The target, a bacterial metallophosphoesterase: MFIGDIVGQPGRTAVTQYLPQVLEEYNPDLTIANAENAANGRGLTPKLAEMLFDANVDILTMGNHVWDNKDIFGYIEDEKRIVRPANFPKGAPGQGFTLVRAGNVQIAVVNLLGRVFMGDYDSPFVAIDQILEEIGDASRHIFVDFHAEATSEKLAFAHYVDGRVSAVIGTHTHVQTADEQILLHGTAYLTDVGMCGPVNSIIGMKTEQVIQRFLTQMPIRFEVENGPAMLNAVCIDLSDTGKAVSIERIHLK

The starting design, a 63-residue minibinder: HESRRDRAADEMAAFAEFMQRLRRAIASMDDGSGSAEQKARLLRELDRISAEYFEERFRQYRQ

This is the structural model for those sequences.
Amino acid sequence: MFIGDIVGQPGRTAVTQYLPQVLEEYNPDLTIANAENAANGRGLTPKLAEMLFDANVDILTMGNHVWDNKDIFGYIEDEKRIVRPANFPKGAPGQGFTLVRAGNVQIAVVNLLGRVFMGDYDSPFVAIDQILEEIGDASRHIFVDFHAEATSEKLAFAHYVDGRVSAVIGTHTHVQTADEQILLHGTAYLTDVGMCGPVNSIIGMKTEQVIQRFLTQMPIRFEVENGPAMLNAVCIDLSDTGKAVSIERIHLK
Amino acid sequence: HESRRDRAADEMAAFAEFMQRLRRAIASMDDGSGSAEQKARLLRELDRISAEYFEERFRQYRQ
Repeated sequence: MFIGDIVGQPGRTAVTQYLPQVLEEYNPDLTIANAENAANGRGLTPKLAEMLFDANVDILTMGNHVWDNKDIFGYIEDEKRIVRPANFPKGAPGQGFTLVRAGNVQIAVVNLLGRVFMGDYDSPFVAIDQILEEIGDASRHIFVDFHAEATSEKLAFAHYVDGRVSAVIGTHTHVQTADEQILLHGTAYLTDVGMCGPVNSIIGMKTEQVIQRFLTQMPIRFEVENGPAMLNAVCIDLSDTGKAVSIERIHLK
Repeated sequence: HESRRDRAADEMAAFAEFMQRLRRAIASMDDGSGSAEQKARLLRELDRISAEYFEERFRQYRQ
């Protein structure tokens, strides 16, 4: 089970409200969530991480906002349940992948950043090759949260690793795509899982503020929208060999 | 007045950004006669420097 970008308090509330029924229906062996927007739309705090773990999320993935909260640096170094993007410079706090037991298998959970319209990160294509070599025979079940803007980069990455990882699920754009598939060599793919956040918003933010930025090109600060929130997730079944058997989008509001 | 912890966190974030720009610049070099081995050596040196920097600054962060 993979839960999309948790955006602010409305996103966190949607998780605590909807996740119990989702877990009961799907009974997943592992629940992963992208938490890089959990603290008011940018970053994560140790307190919010613990709240999500207490809500039965097993692993947290991050994104380009991982460093926005200064309390996270120490917490993330000691917490193996949080995975930050691997393509940061060597020695940065935390880890770019983790191995976790899920049912009878070890699952590797990997987090990577795309570069197109994002920043000057190390190549995610080079990074995944290094990670797969480091994992070696420790796991055949490898999940990648690919946090990226450009759909062409997400697709190129997924095809590059097809048959070598179990799933590549995109995050960052906050809009769930309808292109879930299993690629030719057995890798599950979805361009973007979407966000957990306010329904009546522009990708989590107050509509008037976003519209004013586009109309005026003035530097307007965006705030997380309040109100009813949705949960976006994906459920992926893996075989004993680590190939994807099925992928199903989940959308609750 | 920033705390010592907060200053170390800010320094680590700034260093990460600087290293990213430097590594990308080295990776994109095409001097026509440049050695792929020389690029790889430079990138390995930057990895060593980066790991040493974060180890020291993270120690300061925990103080």

The target site has a helical part (W67, K70 to G74, E77, D78) and a loop part (F88 to P93, D120 to Y121 and D122). Below, residues numbered 67 or higher are the target's, and lower numbers are the binder's. The binder's first helix runs from K70 and D71 past F73 and P89 to D120 and D122. Its second returns along K90 to P93 toward G74 and D78.

All structures and effects here come from computational prediction, and real binding may differ. Each mutant is compared with the baseline, the best design up to that point.

The first mutant combines F54->Y and F58->Y, and predicted affinity is far lower. In the baseline, F54 lies on G91, A92 and P93, while F58 covers F73, G74, E77 and P93. The mutant cannot be placed reliably on the target. A buried hydroxyl needs a hydrogen-bond partner, which one or both tyrosines may lack here.

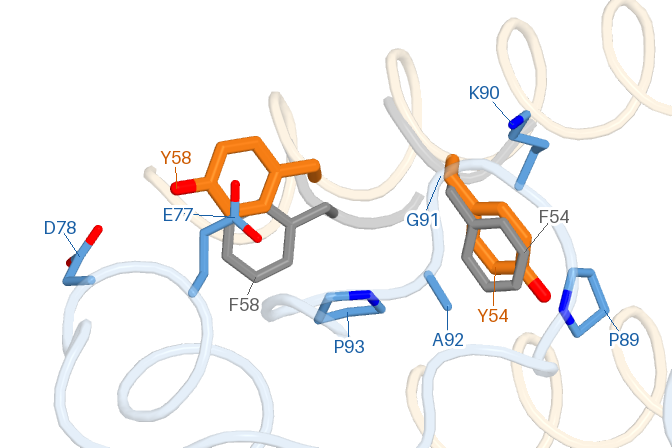
F54->Y and F58->Y laid onto the baseline pose near target E77, D78 and P89 to P93, with old side chains gray, new ones orange and target residues blue. The close-ups each come from a single predicted structure, whose polar contacts are dashed; only those that persist from model to model count as bonds in the text.

R5->I with R24->A is predicted to destabilize the complex severely. The arginines form salt bridges at opposite ends of the first helix, R5 with D71 and R24 with D120. Neither replacement can pair with a carboxylate, which may be why no dependable binding mode emerges.

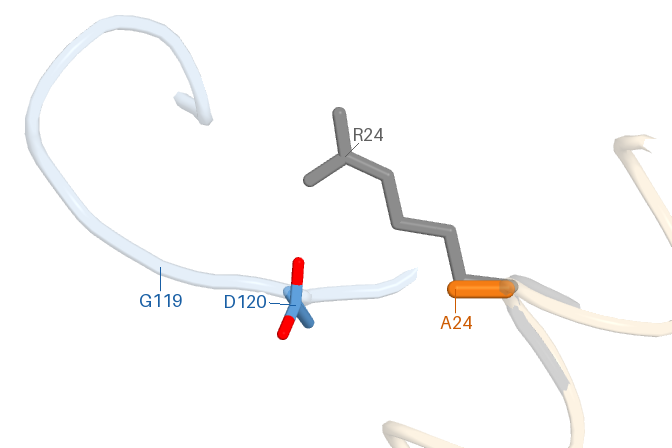
R24->A overlaid on the baseline pose, beside target G119 and D120.

With R23->I and Y61->D, computed binding drops steeply. R23 pairs with D122, and Y61 rests on F73 and G74 while hydrogen bonding to the K70 backbone. The mutant's position is uncertain. It gives up both a positive charge and a ring, and either loss could be responsible.

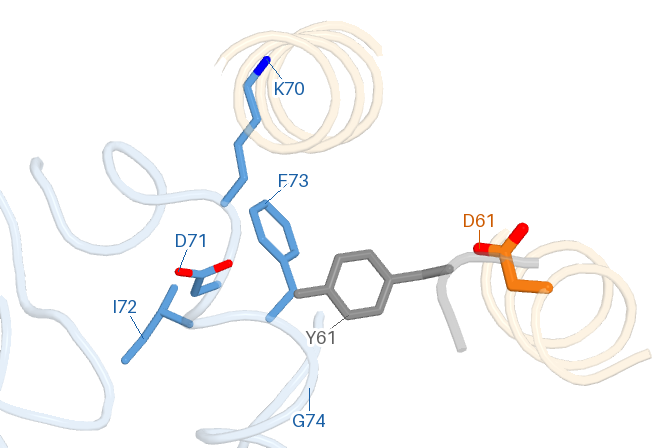
Y61->D overlaid on the baseline pose, near target K70 to G74.

A9->K, A16->M and R62->M together are expected to hurt badly. A9 sits against K70 and F73, A16 touches P89, and R62 binds D78 and the G74 backbone. With no trustworthy structure to inspect, we can only infer that lysine is crowded or repelled beside K70, or that R62's polar contacts are missed.

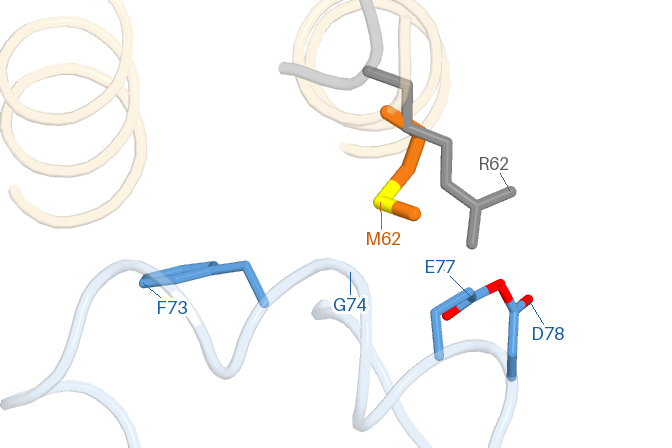
R62->M overlaid on the baseline pose, near target F73, G74, E77 and D78.

Next is A13->I, which is predicted to stabilize the complex. Alanine makes no lasting contact, whereas isoleucine reaches W67 and F73. The larger nonpolar side chain probably fills a gap and shields these aromatic rings from water. As the only change, it earns the credit, and I13 enters the baseline.

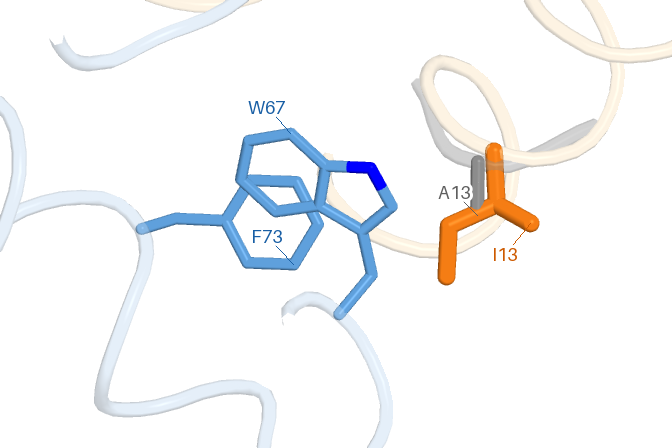
A13->I with target W67 and F73.

For F58->I, Y61->F and R62->H, predicted affinity is lower. I58 keeps E77 and P93 but loses F73 and G74. F61 still lies on F73 and G74, but has no hydroxyl to offer the K70 backbone. H62 merely touches G74, without arginine's hydrogen bond or its salt bridge to D78. These losses probably add up, though their shares are unknown.

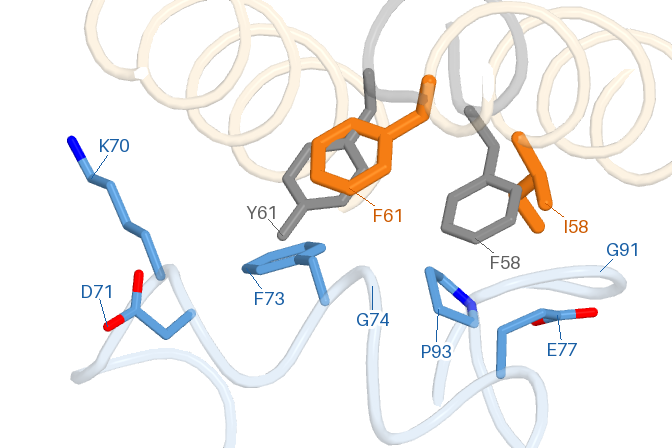
F58->I and Y61->F among target K70, D71, F73, G74, E77, G91 and P93.

Pairing F54->I with F58->Y is predicted to be strongly deleterious, and the binder's placement becomes unreliable. Isoleucine, branched near its backbone, may cover G91 to P93 less well than a flat ring. However, Y58 is shared with the first mutant and could account for both results.

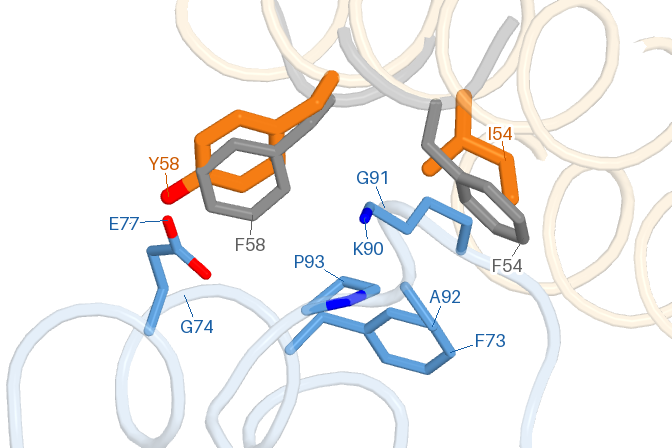
F58->Y and F54->I superimposed on the baseline pose, near target F73, G74, E77 and K90 to P93.

When R24->F, S50->T and R62->Y are combined, computed binding goes down sharply. No convincing complex is found. The aromatic rings cannot reproduce the salt bridges to D120 and D78, and threonine adds a methyl group where S50 hydrogen bonds to the K90 backbone. Any of these could contribute.

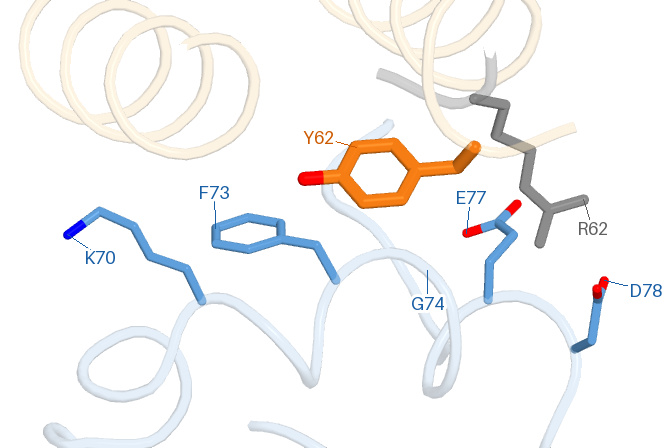
R62->Y with target K70, F73, G74, E77 and D78.

A51->D plus F54->N is expected to hurt greatly. In the baseline, the backbones of A51 and K90 are hydrogen bonded, and F54 covers the adjoining loop residues. The mutant's pose is in doubt, but a charge at such close quarters and a small amide in place of the ring plausibly suit this largely nonpolar stretch poorly.

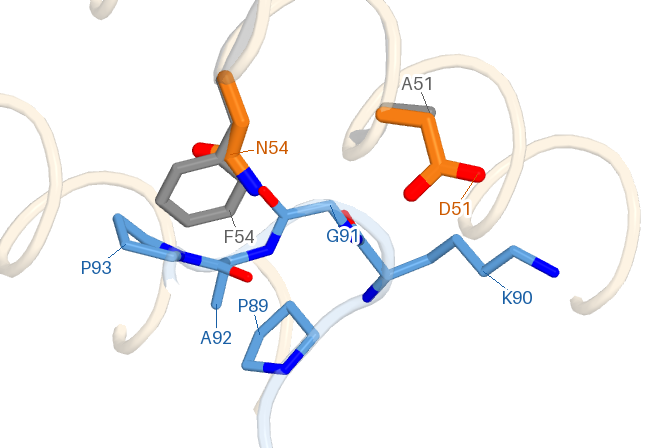
F54->N and A51->D superimposed on the baseline pose, along target P89 to P93.

With R24->K and E55->K, predicted affinity is higher. K24 preserves arginine's packing and salt bridge with D120, and position 55 has no persistent target contact before or after, so the contacts do not explain the gain. A more positive binder might suit the acidic residues around the site. Both changes are carried forward.

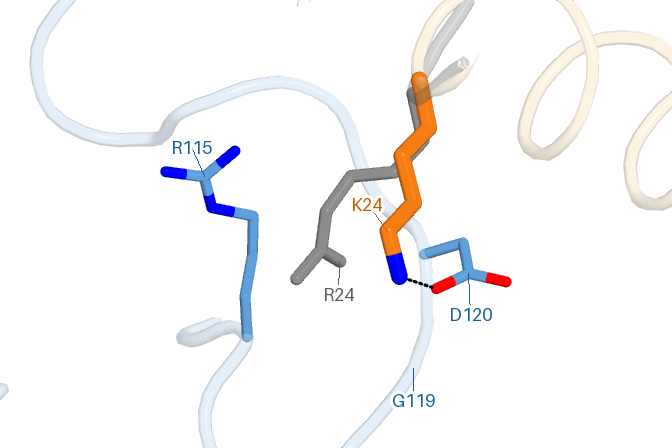
R24->K with target R115, G119 and D120.

The combination of A16->M, I49->T and F58->M is predicted to be beneficial. M16 keeps P89 and extends to W67. M58 gives up G74 but holds F73, E77 and P93, while Y61 packs against G74 and gains a hydrogen bond to the D71 backbone. Position 49 stays off the target. Flexible methionines may mold well to this surface, although no change is tested alone. All three join the baseline. M16 also appeared in the fourth mutant, whose result now points toward K9 or M62.

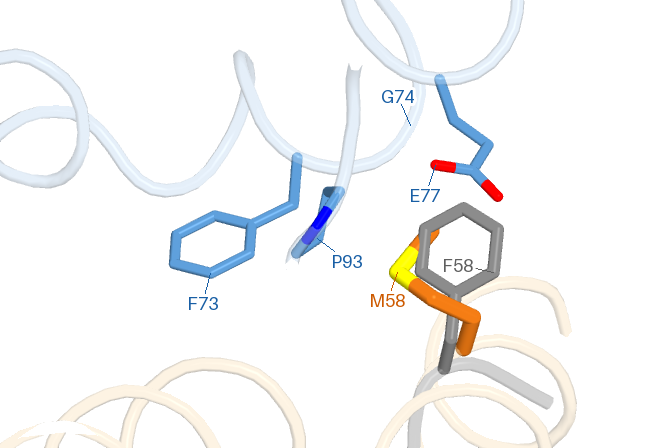
F58->M with target F73, G74, E77 and P93.

D6->E, M19->F and A27->E together are predicted to be neutral. E6 only grazes K70, F19 takes over methionine's contact with P89, and position 27 remains out of contact. M16 picks up F88, but Q20 loses D120, F54 loses P93, and Y61 loses its bond to D71. Gains and losses may cancel, and the baseline stands.

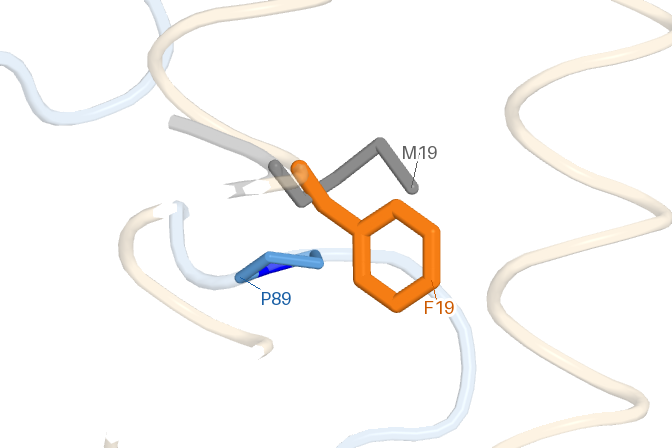
M19->F beside target P89.

M19->F with Q20->M leaves computed binding about the same. F19 again sits on P89. M20 retains P89 and Y121 and trades D120 for F88, which M16 also reaches. As in the previous mutant, F54 slips off P93 and the bond from Y61 to D71 disappears, suggesting that the shared F19 shifts the fit a little. Neither change is kept.

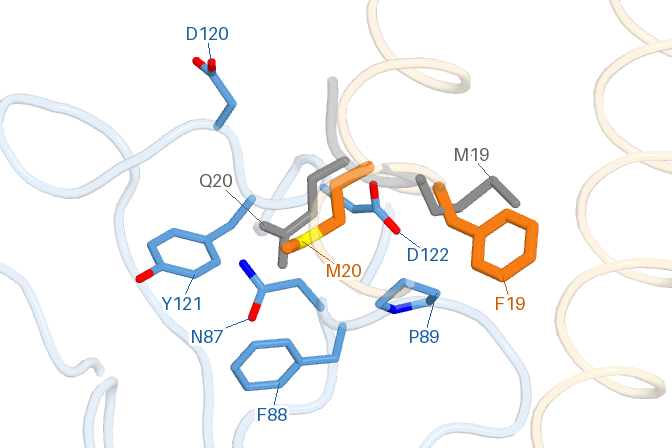
Q20->M and M19->F near target N87 to P89, D120, Y121 and D122.

Q20->M alone is expected to make no real difference. Methionine keeps glutamine's contacts with P89, D120 and Y121 and adds F88. The position seems to accept a polar or nonpolar chain of this length, and an extra contact need not raise predicted affinity. Q20 stays.

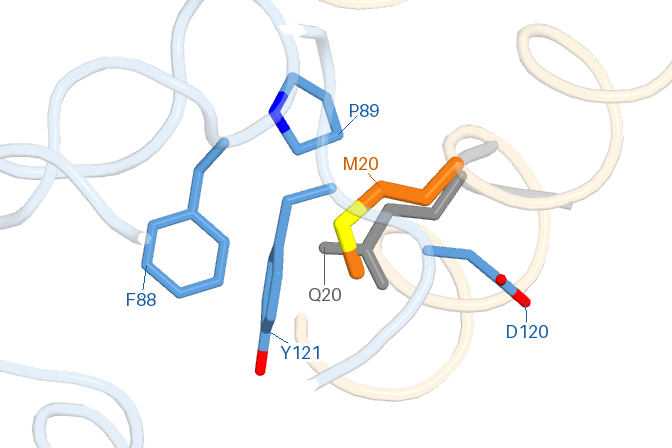
Q20->M with target F88, P89, D120 and Y121.

Y61->S is predicted to destabilize the complex greatly. Tyrosine lies on F73 and G74 and hydrogen bonds to the backbones of K70 and D71, and serine keeps none of this. Q20 also loses Y121, and M58 loses F73. Serine has a hydroxyl too, but the ring is apparently needed both to pack and to carry that group to the target. This fits the earlier mutants containing D61 and F61.

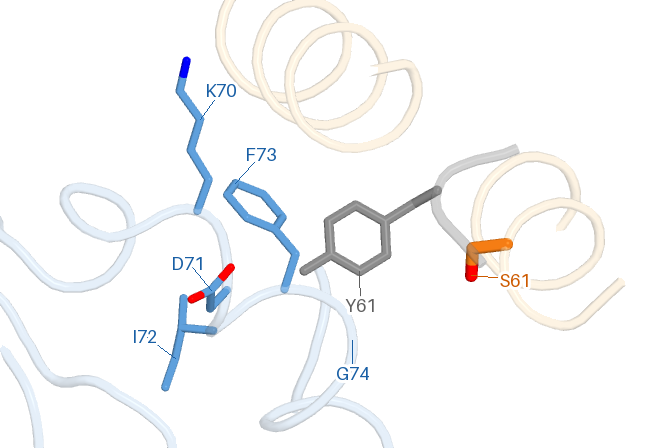
Y61->S near target K70 to G74.

After E17->V and G32->S, predicted affinity is essentially unchanged. Position 17, in the first helix, and position 32, in the connecting loop, make no sustained target contact in either form, which probably explains the indifference. The baseline is retained.

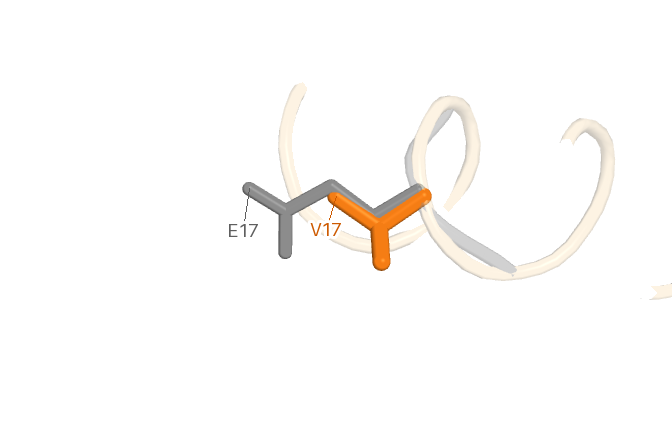
E17->V, with no target residue close enough to be drawn.

For A9->W, computed binding goes down a long way. Tryptophan still touches K70 and F73 and adds a hydrogen bond to the W67 backbone, and D6 forms a salt bridge with K70. However, the salt bridges from R5 to D71 and from D10 to K70 break, as does the bond from Y61 to D71. The bulky ring probably displaces its neighbors, and crowding could apply to the earlier K9 as well.

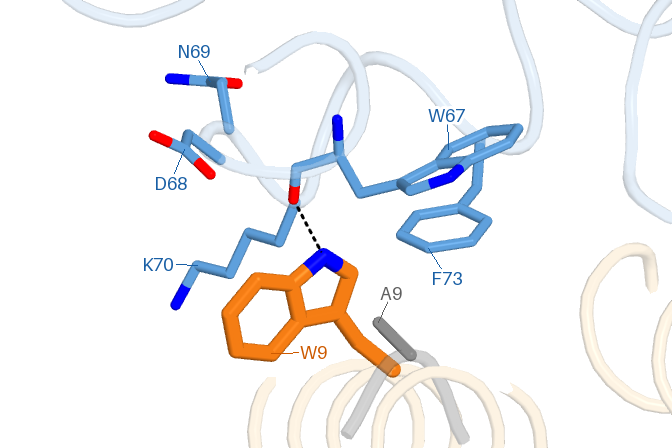
A9->W with target W67 to K70 and F73.

The best design overall carries A13->I, A16->M, R24->K, I49->T, E55->K and F58->M. Its modelled interface is confident, and its predicted affinity is far higher than that of the start.

Its sequence: HESRRDRAADEMIAFMEFMQRLRKAIASMDDGSGSAEQKARLLRELDRTSAEYFKERMRQYRQ

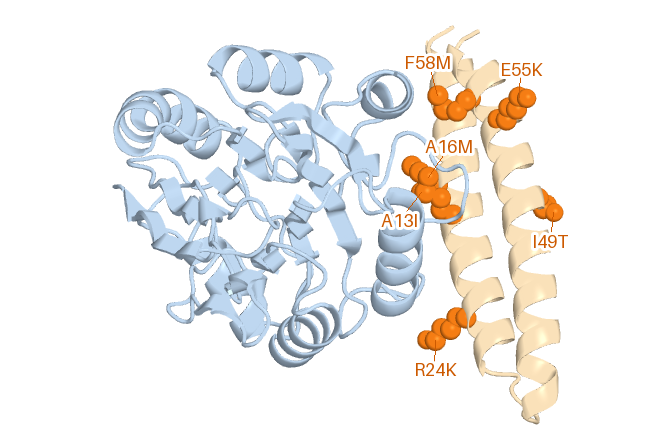
The whole final complex, with the target pale blue, the binder pale orange and side chains that differ from the start as orange spheres.

For this target, the predictions favor a nonpolar center bordered by complementary charges. In the first helix, that means a small residue at position 9 and larger hydrophobic ones at 13 and 16, with M12 and M19 completing the cover over W67, F73 and P89. In the second, they favor tyrosine at 61 for packing and backbone hydrogen bonds, methionine at 58, phenylalanine at 54, and small residues at 50 and 51 beside K90. The evidence is clearest for positions 9, 13 and 61, each changed on its own.

Around the edge, the favored design pairs R5 with D71, R23 with D122, K24 with D120, R62 with D78, and D10 with K70. Positions 6, 17, 19, 20, 27 and 32 appear to tolerate the changes tried. The predictions argue against bulk at 9 and against shrinking Y61. More tentatively, since these changes came in combinations, they disfavor tyrosine at 58, replacing F54, and removing the positive charges that face the target's aspartates.